User: The target is a MaoC-like domain-containing protein from a Chloroflexota bacterium: MEKVIFEEVATGQPLPLLSFHLSRDDVISFHHTVGNRRHDFVSPVMVLAIAMSKMTEVMPLPFSTLHVGQQLAWYSPVLIDDHLNGQFILRNRRHSENSIFHYFDLEISKSGKLIADGKITLQTEA
The starting design is a 93-residue minibinder: MFDLSDLSDPQRRNLEELIERALRELRERGQDSEEARELVRELIIVMFGFALEMIARADPEALENLGIKKAVRAEQSPDGRTLVVEVEFTRRR

This is the structural model for those sequences.
Amino acid sequence: MEKVIFEEVATGQPLPLLSFHLSRDDVISFHHTVGNRRHDFVSPVMVLAIAMSKMTEVMPLPFSTLHVGQQLAWYSPVLIDDHLNGQFILRNRRHSENSIFHYFDLEISKSGKLIADGKITLQTEA
Amino acid sequence: MFDLSDLSDPQRRNLEELIERALRELRERGQDSEEARELVRELIIVMFGFALEMIARADPEALENLGIKKAVRAEQSPDGRTLVVEVEFTRRR
């Protein structure tokens, strides 16, 4: 998989399309980790967590990076064993004092249909 | 996926405080449906776990000092088909 250099991403640049599978074992593990006792659905937050994990595999982040903001909107349910695509798009970088704030949009789709989107704010040191 | 068992006692206490504060803010806004509380709690855990994986080895005190930057939100669209949740952290030091 081709790596993306975080510092070189331009405003408006989409990252490579991510593909991920919602395996039963991963769903069970996530629900256990966050203390979700429901077994009849996939938590939308799990989809976000997997997307973030896949993003950091493609685009390694500085060790000082904080996930400081998140908005998540969910339109359609997903099932165990669904296959999803995700795409992050850098929307803006803002400098504030000793920090740089990076604003990404996230679009999640299943079979070409948008099922969720998010706004992610990451903070790094300037 | 991160493992919450790796948290030190101060880190775990702060995670619990973040969750309690976020749920209180939802209640004060009238946005504390069971689904909203569950998703906001899970979101905070995921964001905290992300920081654990990224910076805990270099700066473990960062996780002890995270706070909520602005009001936590969980809003349902008028048609009931979309739930939007929002959380934002700040580093208090």
How does it sit?

Advisor: Its second helix lies across a largely hydrophobic target surface that includes Val34, Val45, Met52 and Leu61. Its third strand pairs with the target's backbone from Val68 to Trp74. These structures and all the effects on binding are computed, and none is measured.

User: The first round makes two binder mutations, I45Y and V85R. Ile45 rests on the target's Val34, and Val85 pairs with its Leu72. What happens?

Advisor: Predicted affinity is much lower. Tyr45 touches the target's Thr33 and Val34, but Arg85 loses the backbone hydrogen bond, which may loosen the strand pairing.

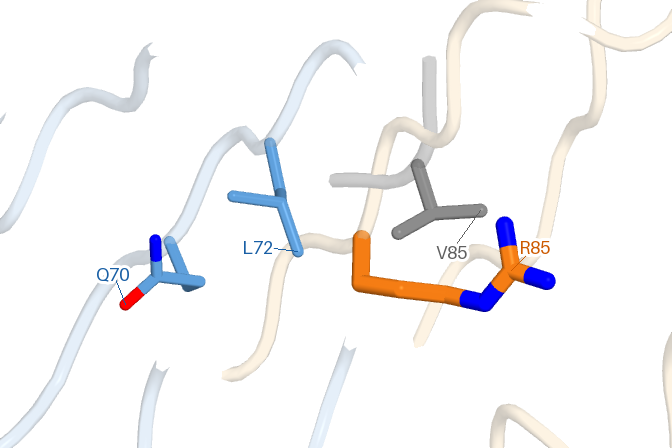
V85R near the target's Gln70 and Leu72, with the old side chain gray, the new one orange and target residues blue. Each close-up shows one of several predicted models, with close polar atoms joined by dashes; the discussion ignores those that don't recur across predictions.

User: What about V85Y at that same strand position, with R81I, where arginine grazes the target's Trp74 and Tyr75?

Advisor: This is a poorer predicted binder. Ile81 packs against Trp74, while Tyr85 pairs with the target's Gln70 instead of Leu72. Binder residues Leu39 and Phe89 lose packing, perhaps because the strand slips.

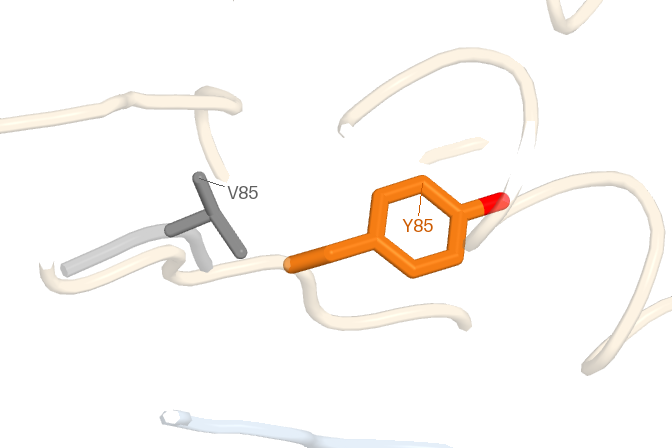
Close-up of V85Y.

User: Leu43 sits against the target's Val45 and Gln70, and Met54 against its Leu61. How do L43E and M54Q fare?

Advisor: Predicted affinity falls sharply. Glu43 keeps both neighbours and hydrogen-bonds to Gln70, while Gln54 only brushes Leu61. Burying a charge beside Val45 probably costs more than the bond repays.

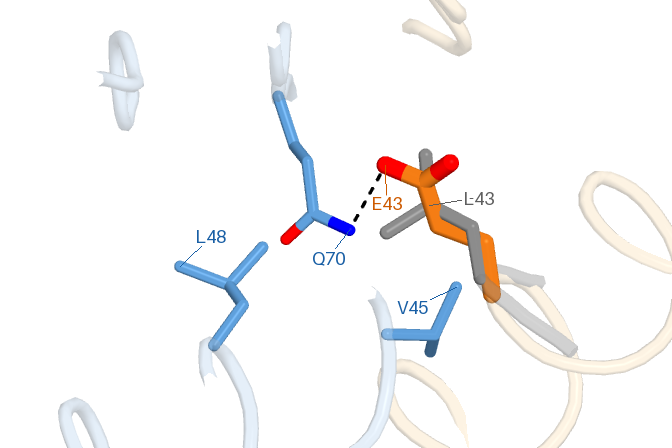
L43E with the target's Val45, Leu48 and Gln70.

User: And M54Q with E88A, where glutamate skims the target's Val68 and Gly69?

Advisor: Predicted affinity is about level, so the starting design stays. Ala88 has no lasting contact, and Gln54 again touches the target lightly. That points to L43E as the previous round's problem.

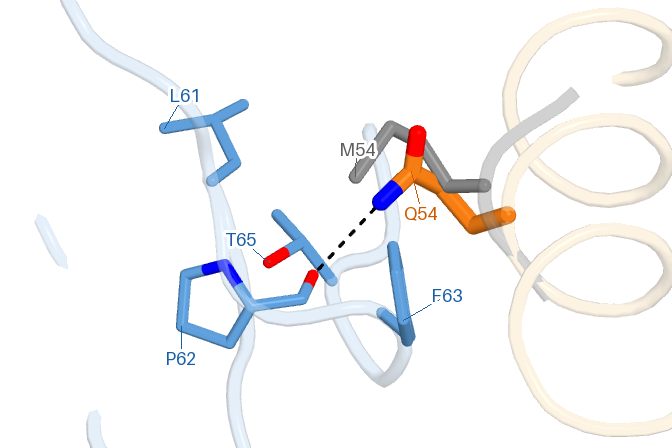
M54Q with the target's Leu61, Pro62, Phe63 and Thr65.

User: Next come E38Q and A51S. Glu38 just reaches the target's Asn36, and Ala51 its Leu66.

Advisor: The pair gives a better predicted binder and becomes the current lead. Gln38 hydrogen-bonds to the backbone of the target's Val34, and Ser51 to that of His67 while packing on Leu66. Either bond could help anchor the helix.

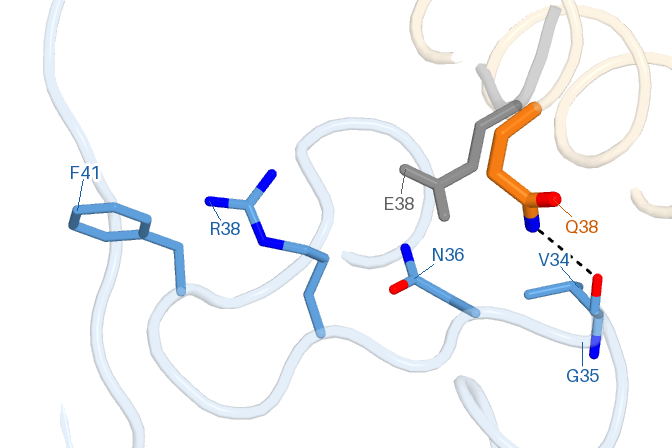
E38Q with the target's Val34, Gly35, Asn36, Arg38 and Phe41.

User: What of L4A and R91K? Leu4 lies on the target's Thr33, and Arg91 contacts its Ser64 and Leu66 and forms a salt bridge with Glu125.

Advisor: Predicted affinity is far lower, and the binder cannot be placed reliably. Alanine removes most of a hydrophobic side chain while lysine keeps the charge, so L4A is a plausible but unproven cause.

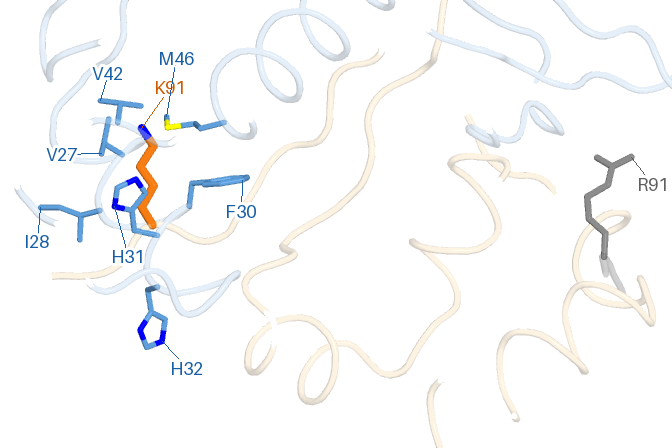
R91K with target residues including Phe30, His31 and His32.

User: Now take Q38N, L83I, F89Y and R91Y. Gln38 and Arg91 have the contacts just described, Leu83 pairs with the target's Leu72 and touches Trp74, and Phe89 covers its Leu66 and Val68.

Advisor: Little changes in predicted affinity, and the current lead stands. Ile83 and Tyr89 preserve their contacts, Asn38 loses its hydrogen bond, and Tyr91 only grazes Ser64. The salt bridge appears dispensable.

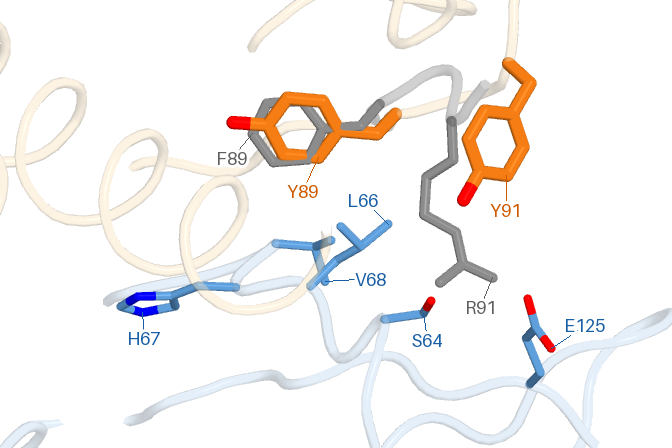
R91Y and F89Y with the target's Ser64, Leu66, His67, Val68 and Glu125.

User: Neither Gln11 nor Leu63 of the binder keeps contact with the target. What do Q11N and L63G do?

Advisor: Predicted affinity is higher, and both carry forward. Neither new residue holds a target contact, so the interface offers no explanation. Glycine might ease a turn in the binder's loop.

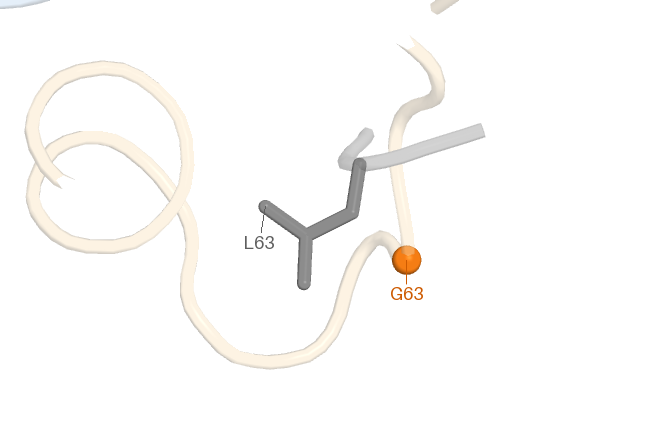
Close-up of L63G.

User: How about M54Q with V84T? Met54 now touches the target's Leu61 and Thr65, and Val84 its Gln71.

Advisor: It is a comparable predicted binder and is not kept. Gln54 packs on the target's Ser64 and Thr65, with a backbone bond to Ser64, and Thr84 hydrogen-bonds to Gln71. The polar contacts may simply offset lost hydrophobic packing.

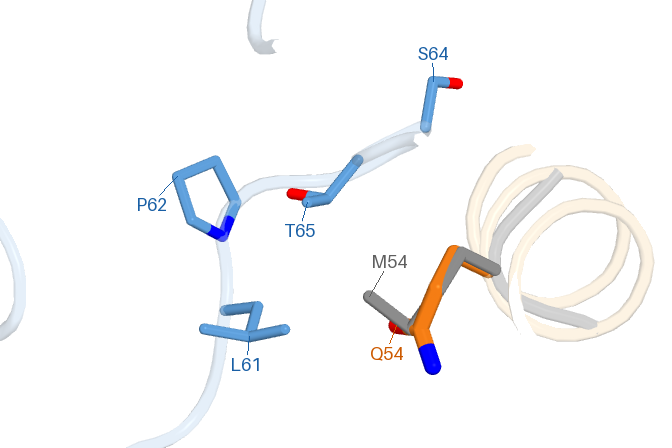
M54Q with the target's Leu61, Pro62, Ser64 and Thr65.

User: Suppose M54Q comes with E34P, Q76A and R91I. Glu34 and Gln76 have no regular target contact, while Arg91 bonds to the target's Ser64 and Glu125.

Advisor: Predicted affinity rises, making this the current lead. Gln54 again engages Ser64 and Thr65, Ile91 skims Ser64, and Pro34 and Ala76 stay off the interface. The binder's Leu43, Arg57 and Arg81 gain contacts with the target's Gln70, Leu61 and Trp74, respectively. It may sit more snugly, though no single mutation can take the credit.

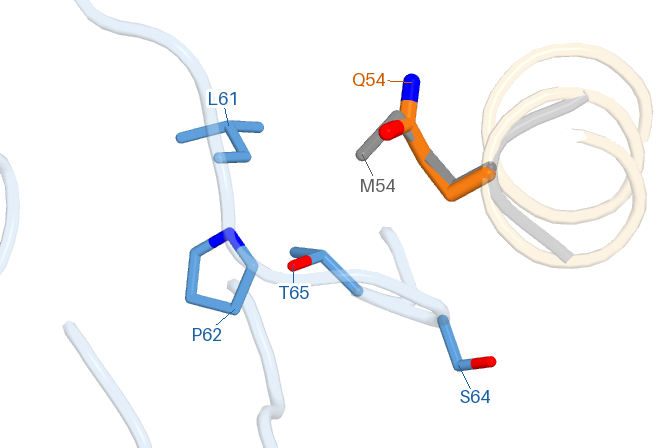
M54Q beside the target's Leu61, Pro62, Ser64 and Thr65.

User: Consider L4T, R41L, G80F and R81L. On the target, Leu4 touches Thr33, Arg41 bonds to Val34's backbone, Gly80 grazes Trp74, and Arg81 pairs with and packs on Trp74.

Advisor: The result is a poorer predicted binder. Phe80 gains packing on Trp74, but Leu81 keeps only the backbone bond and Thr4 scarcely reaches Thr33. Leu41 touches Val34 without bonding to it. The added hydrophobic contact seemingly cannot cover these losses.

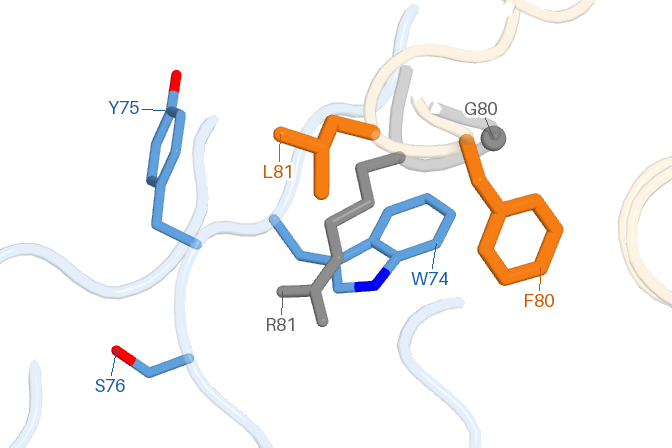
R81L and G80F with the target's Trp74, Tyr75 and Ser76.

User: And L43I with F50L? Leu43 meets the target's Val45 and Gln70, and Phe50 its Met52, Thr56, Leu61 and His67.

Advisor: Predicted affinity drops steeply, with no dependable bound arrangement. Leucine may underfill the aromatic ring's pocket, and isoleucine's branch near the backbone may fit badly at 43.

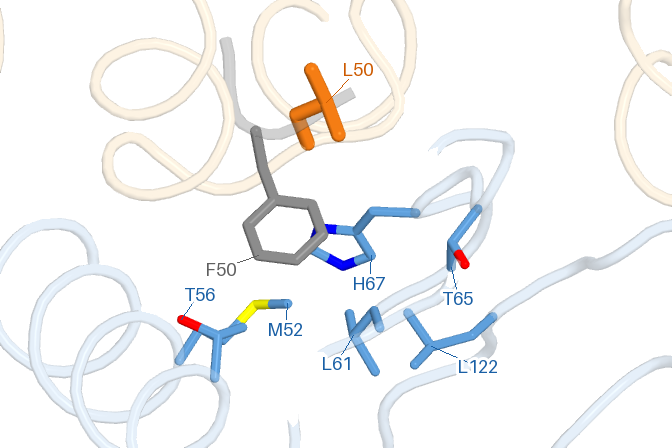
F50L with target residues including Met52, Thr56, Leu61 and His67.

User: Ala58 touches the target's Phe63, and Val87 pairs with its Val68. What follows from A58I and V87A?

Advisor: Predicted affinity is lower. Both contacts survive, but the binder's Gln54 loses hold of the target's Ser64. Extra bulk at 58 might nudge the helix away, and alanine generally favors strands less than valine.

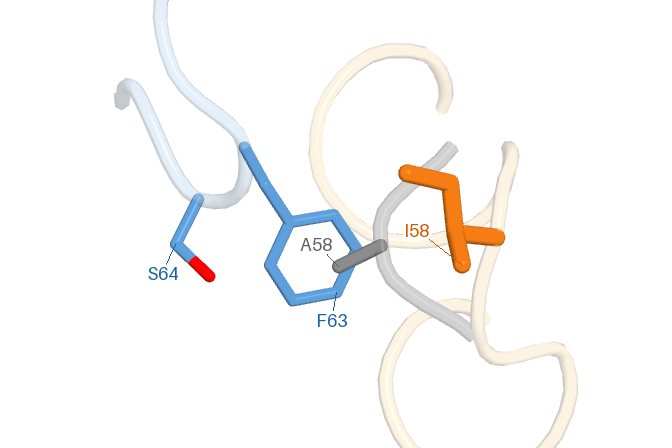
A58I with the target's Phe63 and Ser64.

User: What if L43I joins P10E, I55A and V84I? Pro10 is off the interface, Ile55 touches the target's Leu66, and Val84 its Gln71.

Advisor: That makes a much poorer predicted binder, whose position is uncertain. Replacing Leu43 is again suspect, although shrinking Ile55 could also matter.

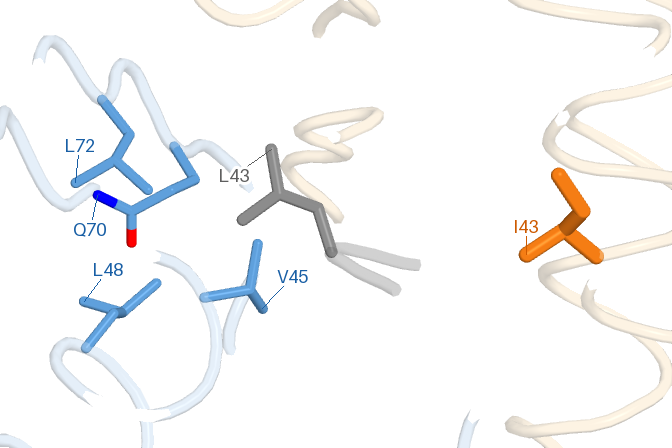
L43I with the target's Val45, Leu48, Gln70 and Leu72.

User: How do Q38R and A58G compare? Gln38 bonds to the target's backbone at Val34 and Gly35, and Ala58 meets its Phe63.

Advisor: Predicted affinity is essentially unchanged, so neither is kept. Arg38 brushes the target's Asn36, Phe41 and Ser43, and Gly58 hardly touches Phe63. Neither original contact seems essential.

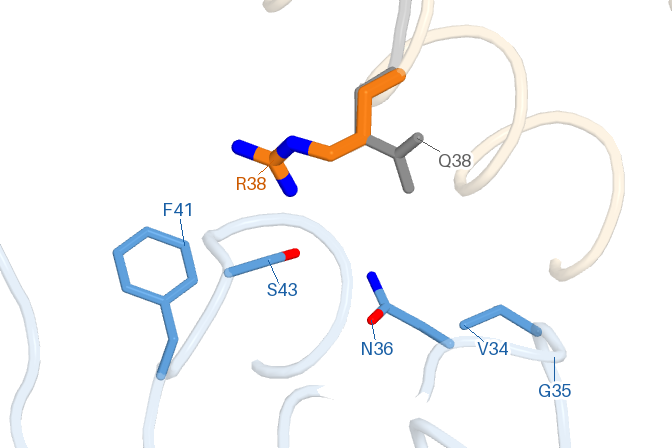
Q38R with the target's Val34, Gly35, Asn36, Phe41 and Ser43.

User: Then L39T with A58L, where Leu39 spans the target's Pro44 and Trp74, and Ala58 touches Phe63?

Advisor: Predicted affinity declines. Thr39 keeps Trp74 but loses Pro44, and Leu58 still meets Phe63. Threonine may be too short to span the gap, or bulk at 58 may be unwelcome.

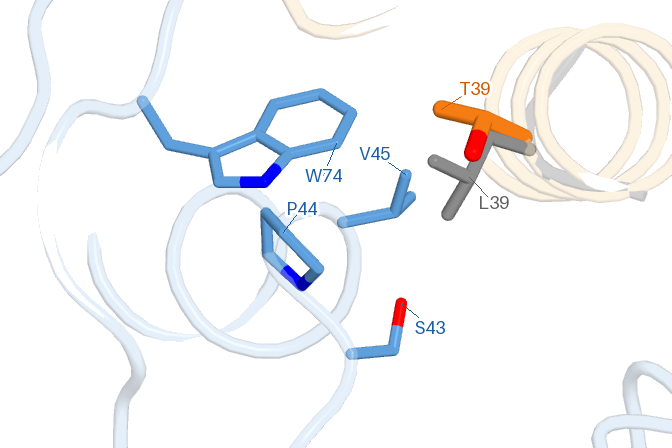
L39T with the target's Ser43, Pro44, Val45 and Trp74.

User: What about L4Y and L43V, changing the leucines on the target's Thr33 and on its Val45 and Gln70?

Advisor: This is a far poorer predicted binder, with no trustworthy placement. Every replacement of either leucine has accompanied a loss, suggesting that their shape matters, though none is tested alone.

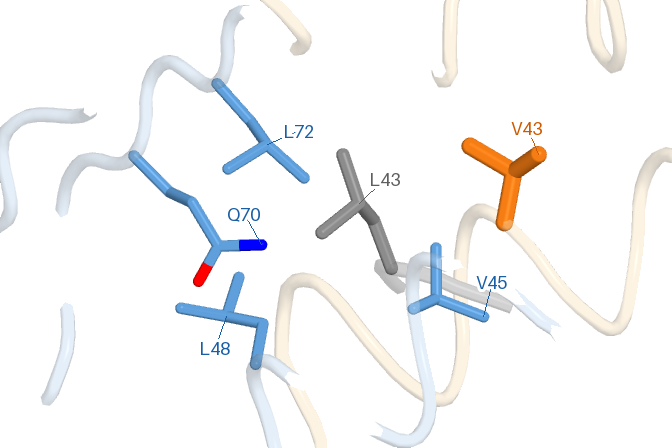
L43V with the target's Val45, Leu48, Gln70 and Leu72.

User: Q38E and Q54M restore starting residues. Gln38 bonds to the target's Val34 and Gly35, and Gln54 engages its Ser64 and Thr65. What results?

Advisor: Predicted affinity is much lower, and no convincing complex emerges. Glutamate cannot donate glutamine's side-chain hydrogen bonds, but earlier changes at both positions are tolerated, so contacts alone do not explain a drop this large.

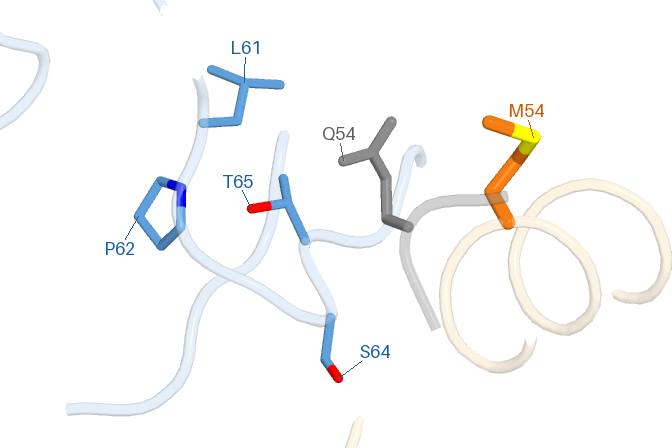
Q54M with the target's Leu61, Pro62, Ser64 and Thr65.

User: And S51L with R57F? Ser51 touches the target's Leu66 and bonds to His67, while Arg57 bonds to its Leu61 and lies on Phe63.

Advisor: Predicted affinity falls a long way. The binder shifts, leaving Leu51 without a stable contact and Phe57 grazing the target's Pro44. Neither side chain can hydrogen-bond to the target's backbone, and leucine may crowd serine's site.

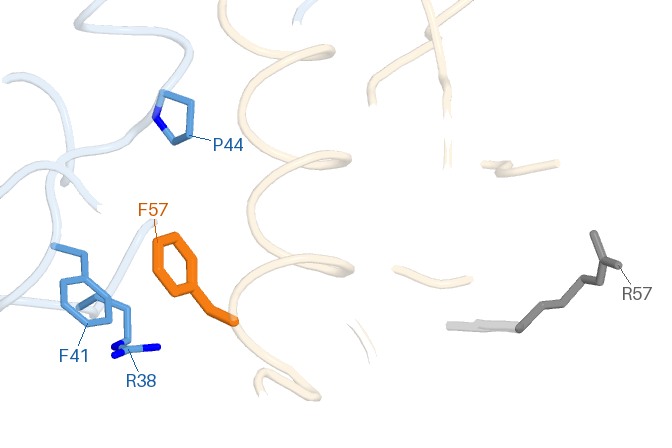
R57F with the target's Arg38, Phe41 and Pro44.

User: Which design comes out best overall?

Advisor: The one carrying Q11N, E34P, E38Q, A51S, M54Q, L63G, Q76A and R91I. It is a far better predicted binder than the start, with a confidently modelled interface: MFDLSDLSDPNRRNLEELIERALRELRERGQDSPEARQLVRELIIVMFGFSLEQIARADPEAGENLGIKKAVRAEASPDGRTLVVEVEFTIRR

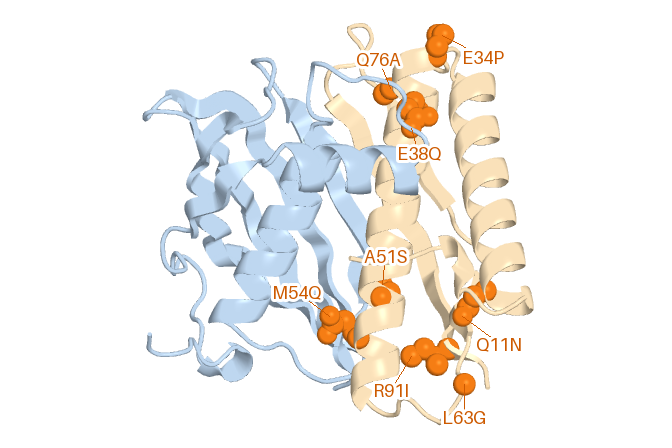
The final complex, with the target pale blue, the binder pale orange and side chains that differ from the start as orange spheres.

User: What does this target want from a binder?

Advisor: The predictions favor a helix with closely fitted hydrophobic side chains: Leu39 on the target's Pro44 and Trp74, Leu43 and Val46 on its Val45, Phe50 by its Met52 and Leu61, and Ile55 on its Leu66. Outside the helix, they favor Leu4 on the target's Thr33.

They also favor hydrogen-bond donors facing the target's backbone, such as Arg41, a small Ser51, Arg57 and the more replaceable Gln38. Binder positions 81 to 87 should stay paired with the target's edge strand, with valine at 85 and 87.

Avoid charge or branching near the backbone at 43, a smaller residue at 50, and bulk at 51, 58 or 85. Since the mutations always come in groups, each single-position preference remains an inference.